Biochemist: This site on the crossover junction endodeoxyribonuclease RuvC, from a Candidatus Uhrbacteria bacterium, mixes greasy strand and helix side chains with charges of both signs. How does a 63-residue minibinder cover the former while accommodating the latter?

The target: MSEQGYILMGLDPGYGRMGFGVIFVNAGKVELVDYGVMVTTSGDAFENRLLSLANDLGNLFAHHKPHAVAIEKLFFGKSSSTAMHVSEARGVALLMAAQAGTPVFEFTPAQIKKALTGNGAATKSGVQKMVKEFLNLPKPPKPDDAADALAAAIALSNKKW

The starting binder: MITIEDLEEIERRVGHKYSMGDQIAIKQAIEQGLTGEEALEFLEEFSSDEFYEVVLKEWKELQ

Co-folded model of the target and the binder:
């Protein structure tokens, strides 16, 4: 195993907000680097909200230079304007990863849960507790969007890729 | 009550010392025009605990 570590990023797409988490992986151990949520102004035209997101993502990729990005795989049971907007925001994230040359790996919620807890049907709080434990934090990260993004990054760190 | 000008001054003074997640949070509060309790609630929710406490400290010093 290489002693030189690498950076992974996780993204949690949402309507008007996208969580991100950044971890450093070295010798099978993970460390927190950064996390947050990209929130857009609700009054802006949707295309300007996407532009703001693209700018924030571009800055994150340029600064952290992740070796790979994990994005939660989405499944919509019905079409709605919110579901379409989430898919469009997710498309921007994919575009920005591609522009940065960063490989993208998609995970279902069950895959993330299994990677963190060993149980694909684990509760949200169970996953967040494991995020806290993996990253050696005094409490789970907030808000949930950022915690979920970190969970995706940790799942990627456990994947042979 | 904390103003946009307060938030801008705080971002200029200390933002660069904190993570990109924290910098995004305060810049978004400014862009959204949040003030008073709305601004503080936004920052409490979307920035780290450490950054939120620094915002409160810096705001008190601006008074």

Structural biologist: Every structure and outcome here is computed; nothing is measured. Initially, binder S19, M20 and G21 hydrogen-bond to target D34. The binder's second helix meets target F20, M38 and L60, its third covers V37, V39 and P143, and its D49 pairs with target K139 and K142.

Biochemist: The first trial is S to M at position 48 of the binder. Which binds more tightly, variant or start?

Structural biologist: The start, by a large predicted margin, so it remains the running best. Loop residue S48 only grazes target Y35. With methionine, the binder cannot be placed reliably; perhaps the loop cannot accommodate the bulk.

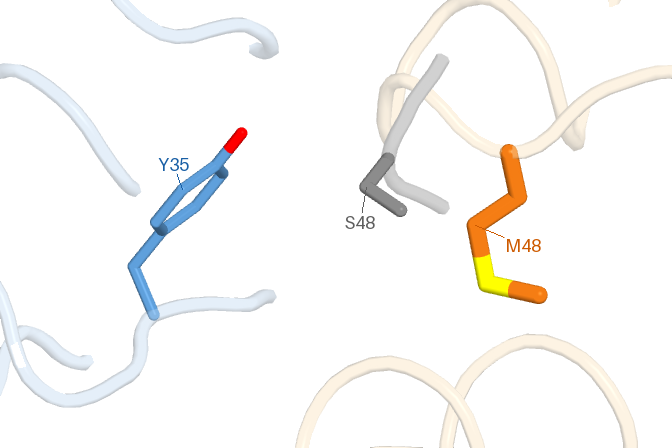
S to M at position 48 near target Y35, with the old side chain gray, the new one orange and target residues blue. Each close-up shows one of several predicted models, with close polar atoms joined by dashes; the discussion ignores those that don't recur across predictions.

Biochemist: Is the binder worse after E to R at position 31?

Structural biologist: No, it is predicted to bind better and becomes the running best. In the second helix, E31 sits near target D44, another negative charge. Arginine only brushes target T41 and S52, so relief of repulsion may explain the gain.

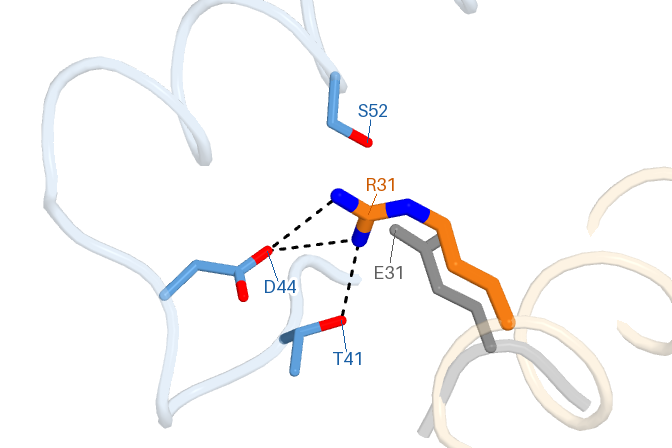
E to R at position 31, with target T41, D44 and S52.

Biochemist: What happens with Q to S at position 32?

Structural biologist: Predicted binding is roughly unchanged, and Q32 stays. Glutamine rests against target T41, whereas serine hydrogen-bonds to it, apparently an even trade.

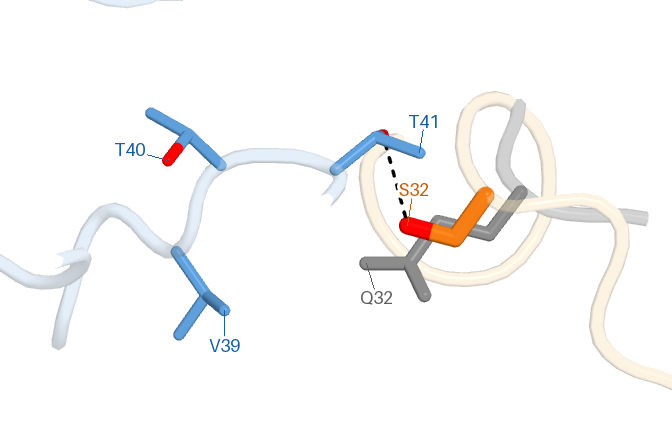
Q to S at position 32, with target V39, T40 and T41.

Biochemist: Keep or cut E to M at position 45 together with S to Y at position 48?

Structural biologist: Cut; predicted binding worsens greatly, with no dependable binding arrangement. Methionine cannot make the salt bridge from third-helix E45 to target R17, and tyrosine again enlarges the loop residue beside target Y35. Either could be responsible.

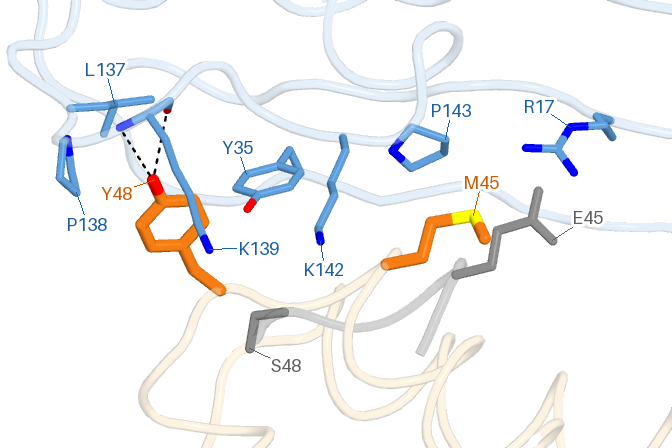
E to M at position 45 and S to Y at position 48, with target R17, Y35 and K142.

Biochemist: Compare F to L at position 42 plus E to D at position 44 with the running best. Which binds more tightly?

Structural biologist: The running best, in the prediction. In the third helix, F42 leans on target V39, while leucine finds no lasting contact. Aspartate keeps the binder's backbone hydrogen bond to target K142 and adds a salt bridge. Lost packing may outweigh that, though neither mutation is isolated.

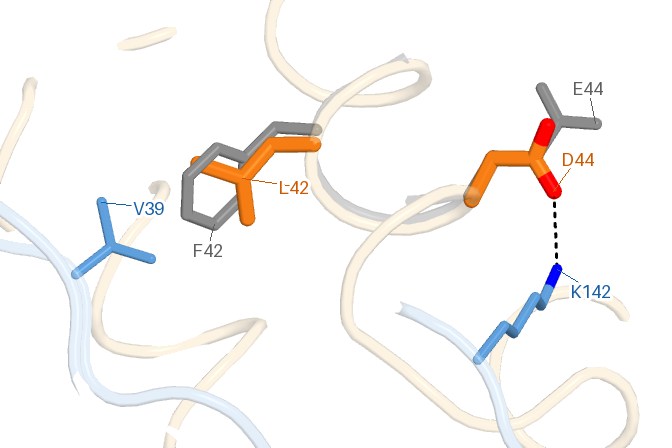
F to L at position 42 and E to D at position 44, with target V39 and K142.

Biochemist: Does F to R at position 46 make a worse binder?

Structural biologist: Yes, far worse by prediction, and its position on the target becomes uncertain. F46, in the third helix, covers target R17, V37, V39 and P143. A positive charge probably suits neither the nonpolar patch nor the neighboring arginine.

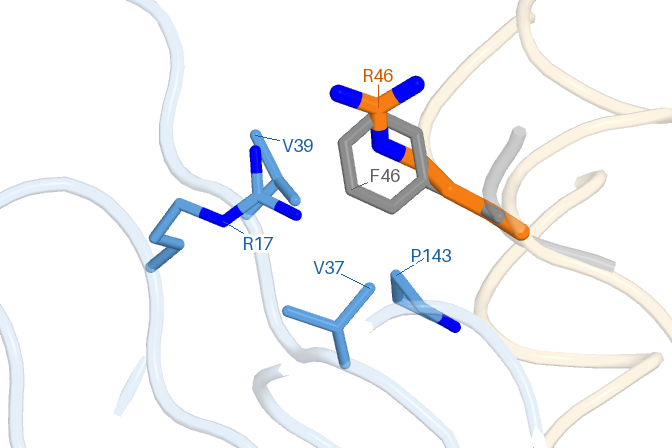
F to R at position 46, with target R17, V37, V39 and P143.

Biochemist: What if we go with G to V at position 21?

Structural biologist: Predicted binding gets much weaker, and no convincing complex emerges. G21, early in the second helix, hydrogen-bonds through its backbone to target D34. Such a close approach probably leaves no room for a branched side chain.

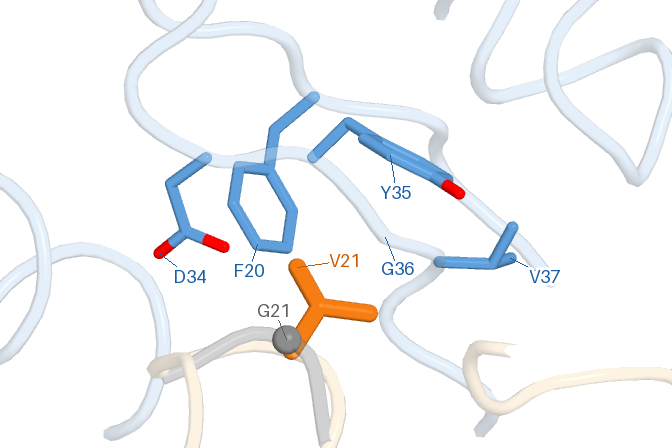
G to V at position 21, laid onto the earlier design's pose, with target F20, D34 and G36.

Biochemist: Your call on I to L at position 24?

Structural biologist: Keep; predicted binding improves, giving a new running best. In the second helix, I24 touches target F20, M38 and L60, while leucine retains only M38. The contacts don't explain the gain, although leucine generally suits helices better.

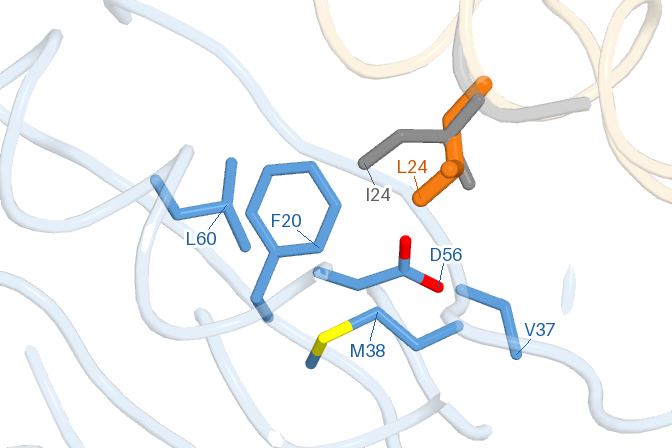
I to L at position 24, with target F20, M38 and L60.

Biochemist: Take M to Q at position 20 with L to Q at position 24. Which binds more tightly, this or the running best?

Structural biologist: The running best, by a wide computed margin; the variant has no trustworthy placement. Binder M20 lies against target N59, L60 and H63, and L24 against M38. Polar amides are probably poor cover for that largely greasy surface, but their effects cannot be separated.

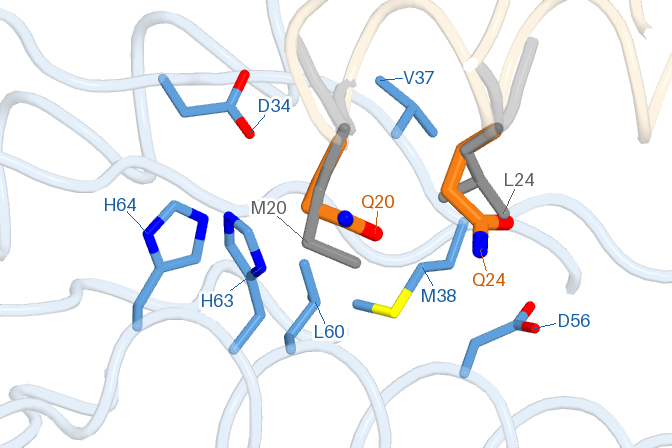
M to Q at position 20 and L to Q at position 24, with target M38, L60 and H63.

Biochemist: Is binding worse after Q to G at position 28 and F to L at position 46?

Structural biologist: No, it is predicted to be better, and both carry forward. Glycine gives up Q28's packing with target M38 and V39 and its hydrogen bond to the V39 backbone. Leucine keeps target V37 and P143 but releases R17 and V39.

Elsewhere, binder L24 gains target F20, D56 and L60, while the binder's Q32, E45 and S47 lose their links to T41, R17 and K142, respectively. Smaller side chains may let the helices settle differently, but neither mutation earns the credit alone.

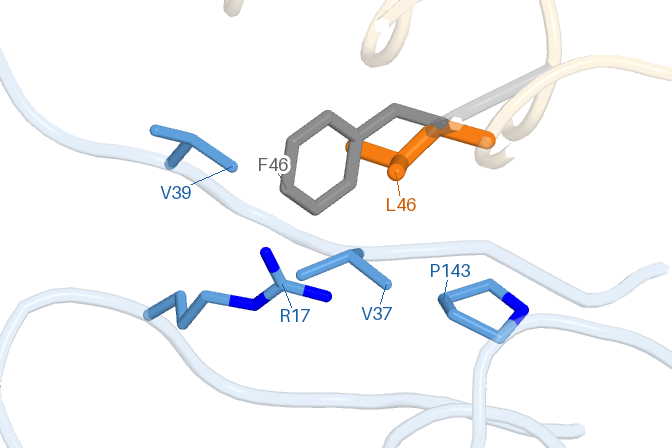
F to L at position 46, with target R17, V37, V39 and P143.

Biochemist: What happens with L to W at position 24?

Structural biologist: Predicted binding weakens sharply, so leucine stays. Tryptophan touches the same target residues, F20, M38, D56 and L60, so the contacts alone give no reason. Its ring may be too large to fit comfortably.

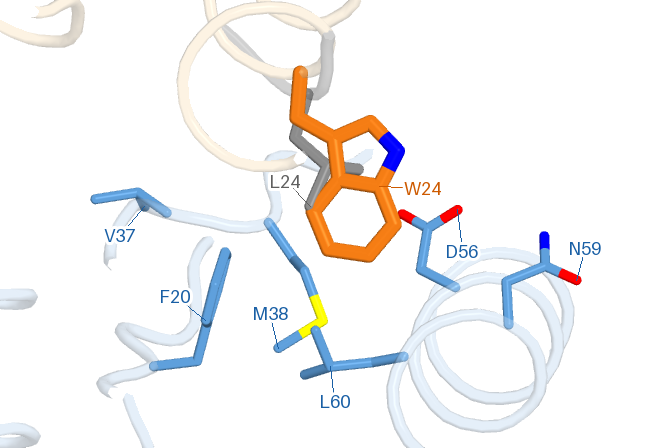
L to W at position 24, with target F20, M38, D56 and L60.

Biochemist: Keep or cut G to R at position 21 with L to D at position 24?

Structural biologist: Cut; predicted binding is far worse, and the binder finds no credible docking position. Arginine adds bulk where glycine approaches target D34, and aspartate brings negative charge to a greasy patch beside target D56. Either could be enough.

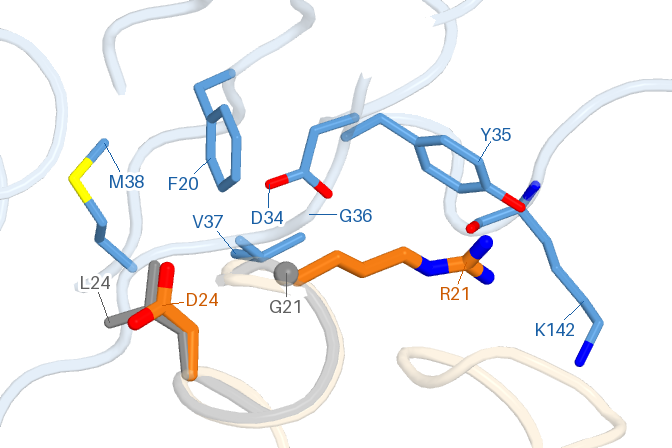
G to R at position 21 and L to D at position 24, laid onto the earlier design's pose, with target F20, D34 and M38.

Biochemist: Which binds more tightly, the running best or a variant with S to D at position 47?

Structural biologist: The running best is predicted to, by far. Loop residue S47 just skims target K142. Aspartate forms a salt bridge with that lysine and hydrogen-bonds to its backbone and to target Y35. However, binder D49 loses its bridges to K139 and K142, and E45 leaves P143. The new acid seems to disrupt a better arrangement.

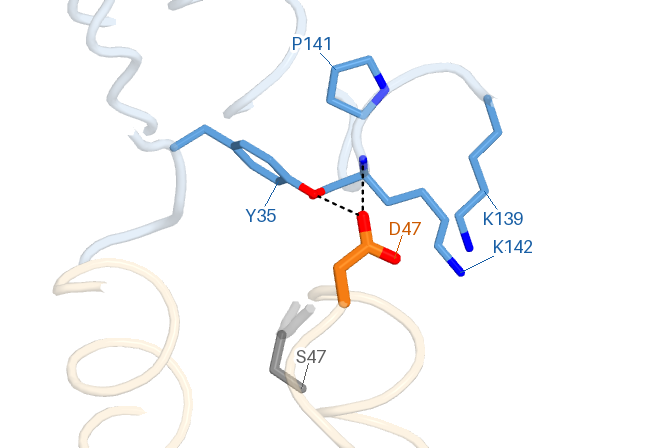
S to D at position 47, with target Y35, K139 and K142.

Biochemist: Are we worse off with E to L at position 45 and D to E at position 49?

Structural biologist: No, predicted binding is about the same, and neither is adopted. Leucine touches target P143 as glutamate does. In the fourth helix, E49 keeps the bridge to target K139 but loses K142, so retaining one may suffice here.

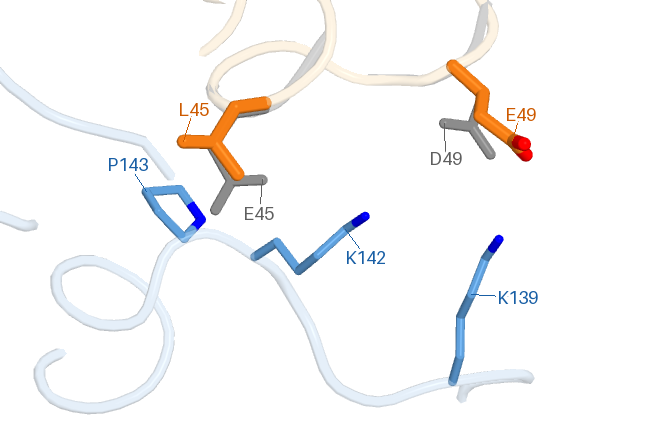
E to L at position 45 and D to E at position 49, with target K139, K142 and P143.

Biochemist: What does R to L at position 31 do?

Structural biologist: Predicted binding gets much weaker, so arginine stays. By now R31 forms a salt bridge with target D56, hydrogen-bonds to the V39 and S42 backbones, and lies along T40 and T41. Leucine merely brushes V39 and T41. New bridges from binder K27 to D56 and E45 to R17 apparently cannot compensate.

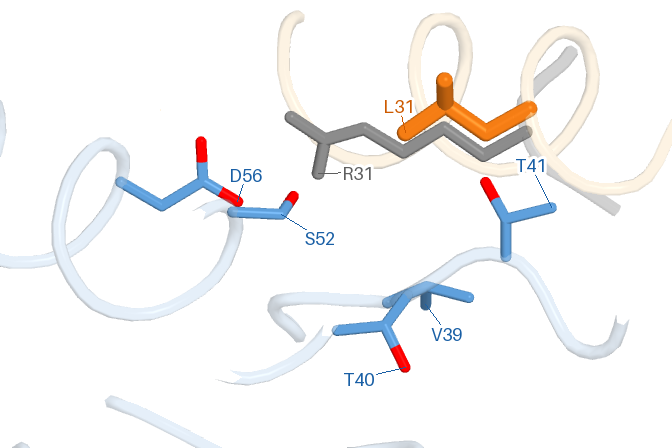
R to L at position 31, with target V39, T40, T41 and D56.

Biochemist: Your call on S to L at position 19 with D to F at position 49?

Structural biologist: Cut; predicted binding drops steeply. Leucine replaces loop residue S19's hydrogen bond to target D34 with simple contact. Phenylalanine lies against target K139 and P141, without either of D49's salt bridges. Both swap polar partners for grease beside target charges, so either may hurt.

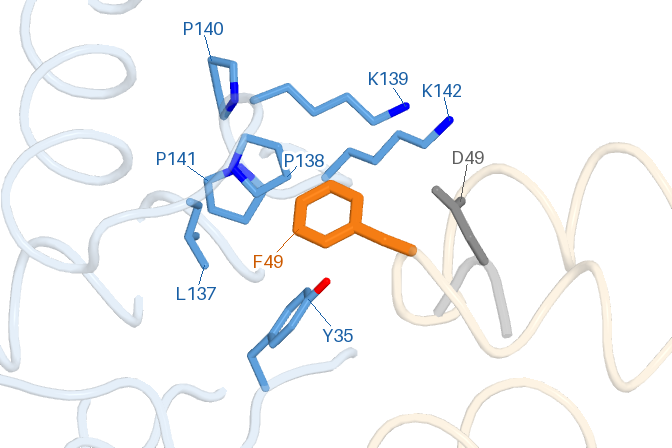
D to F at position 49, with target K139, P141 and K142.

Biochemist: Compare Q to R at position 32 plus E to R at position 44 with the running best. Which is tighter?

Structural biologist: Neither; the predictions look equivalent, and the running best stands. R32, like glutamine, touches target V39 and hydrogen-bonds to the T40 backbone. Position 44 bonds to target K142 through its own backbone, which may be why charge reversal is tolerated.

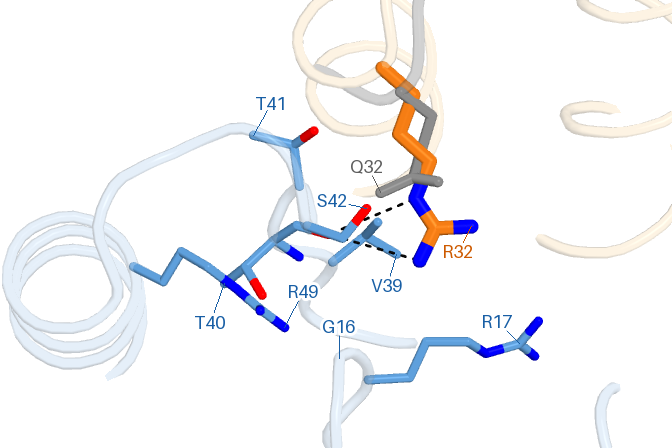
Q to R at position 32, with target V39, T40 and T41.

Biochemist: Is the binder worse after M to F at position 20?

Structural biologist: Yes, it is predicted to bind worse, so methionine stays. Phenylalanine keeps the backbone bond to target D34 and contacts with N59, L60 and H63. Binder E45 regains target R17, but L24 loses L60, suggesting the rigid ring nudges its neighbor away.

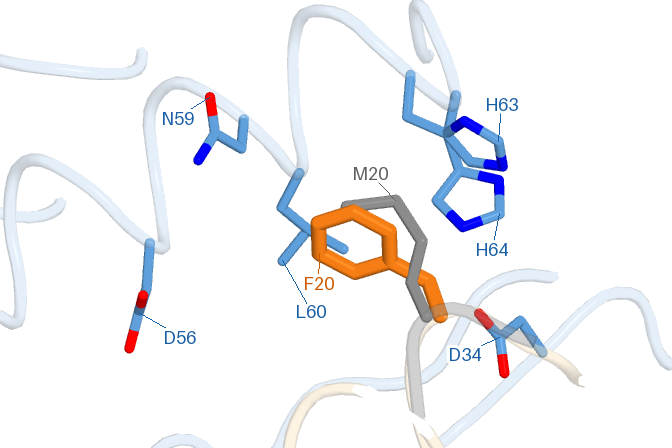
M to F at position 20, with target D34, N59, L60 and H63.

Biochemist: What happens with R to N at position 31?

Structural biologist: Predicted binding gets weaker, and arginine stays. Short, neutral asparagine only grazes target T41. Binder L24 loses target M38 and L60, and Q32 loses V39, although E45 and S47 regain R17 and K142. As with leucine, arginine's reach and charge appear to be missed.

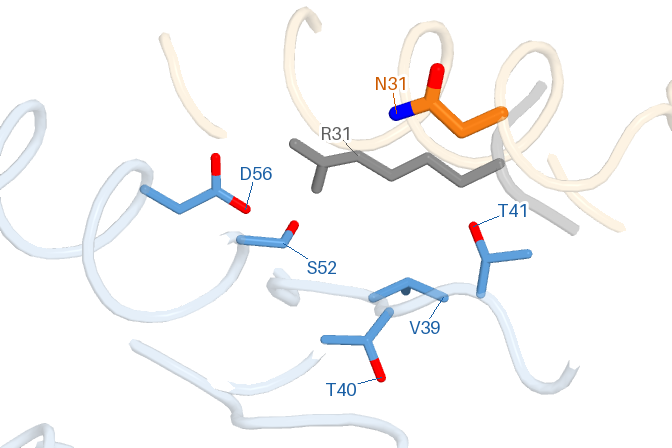
R to N at position 31, with target V39, T41 and D56.

Biochemist: Which design is best overall?

Structural biologist: The one carrying E to R at position 31, I to L at position 24, Q to G at position 28 and F to L at position 46. It is predicted to bind far better than the start, with a confidently modelled interface.

Its sequence: MITIEDLEEIERRVGHKYSMGDQLAIKGAIRQGLTGEEALEFLEELSSDEFYEVVLKEWKELQ

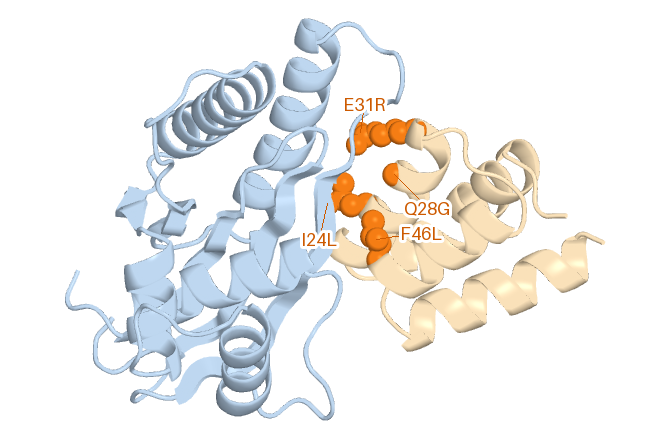
The final complex, with the target pale blue, the binder pale orange and side chains that differ from the start as orange spheres.

Biochemist: So what does this target want from a binder?

Structural biologist: The predictions favor binder S19, M20 and G21 hydrogen-bonding to target D34, with flexible methionine against the target helix and no side chain at 21. They favor leucine at 24 over target F20, M38 and L60, and arginine at 31 reaching target D56 and the V39 backbone. On evidence from paired mutations, they also favor glycine at 28 with leucine at 46, phenylalanine at 42 against target V39, and an acid at 49 facing target K139.

Positions 32, 44 and 45 appear more forgiving. The predictions argue against large rings at 20 or 24, polar or charged groups on the greasy patches, bulk at 21 or 48, and an acid at 47, whose new contacts come at the expense of existing ones.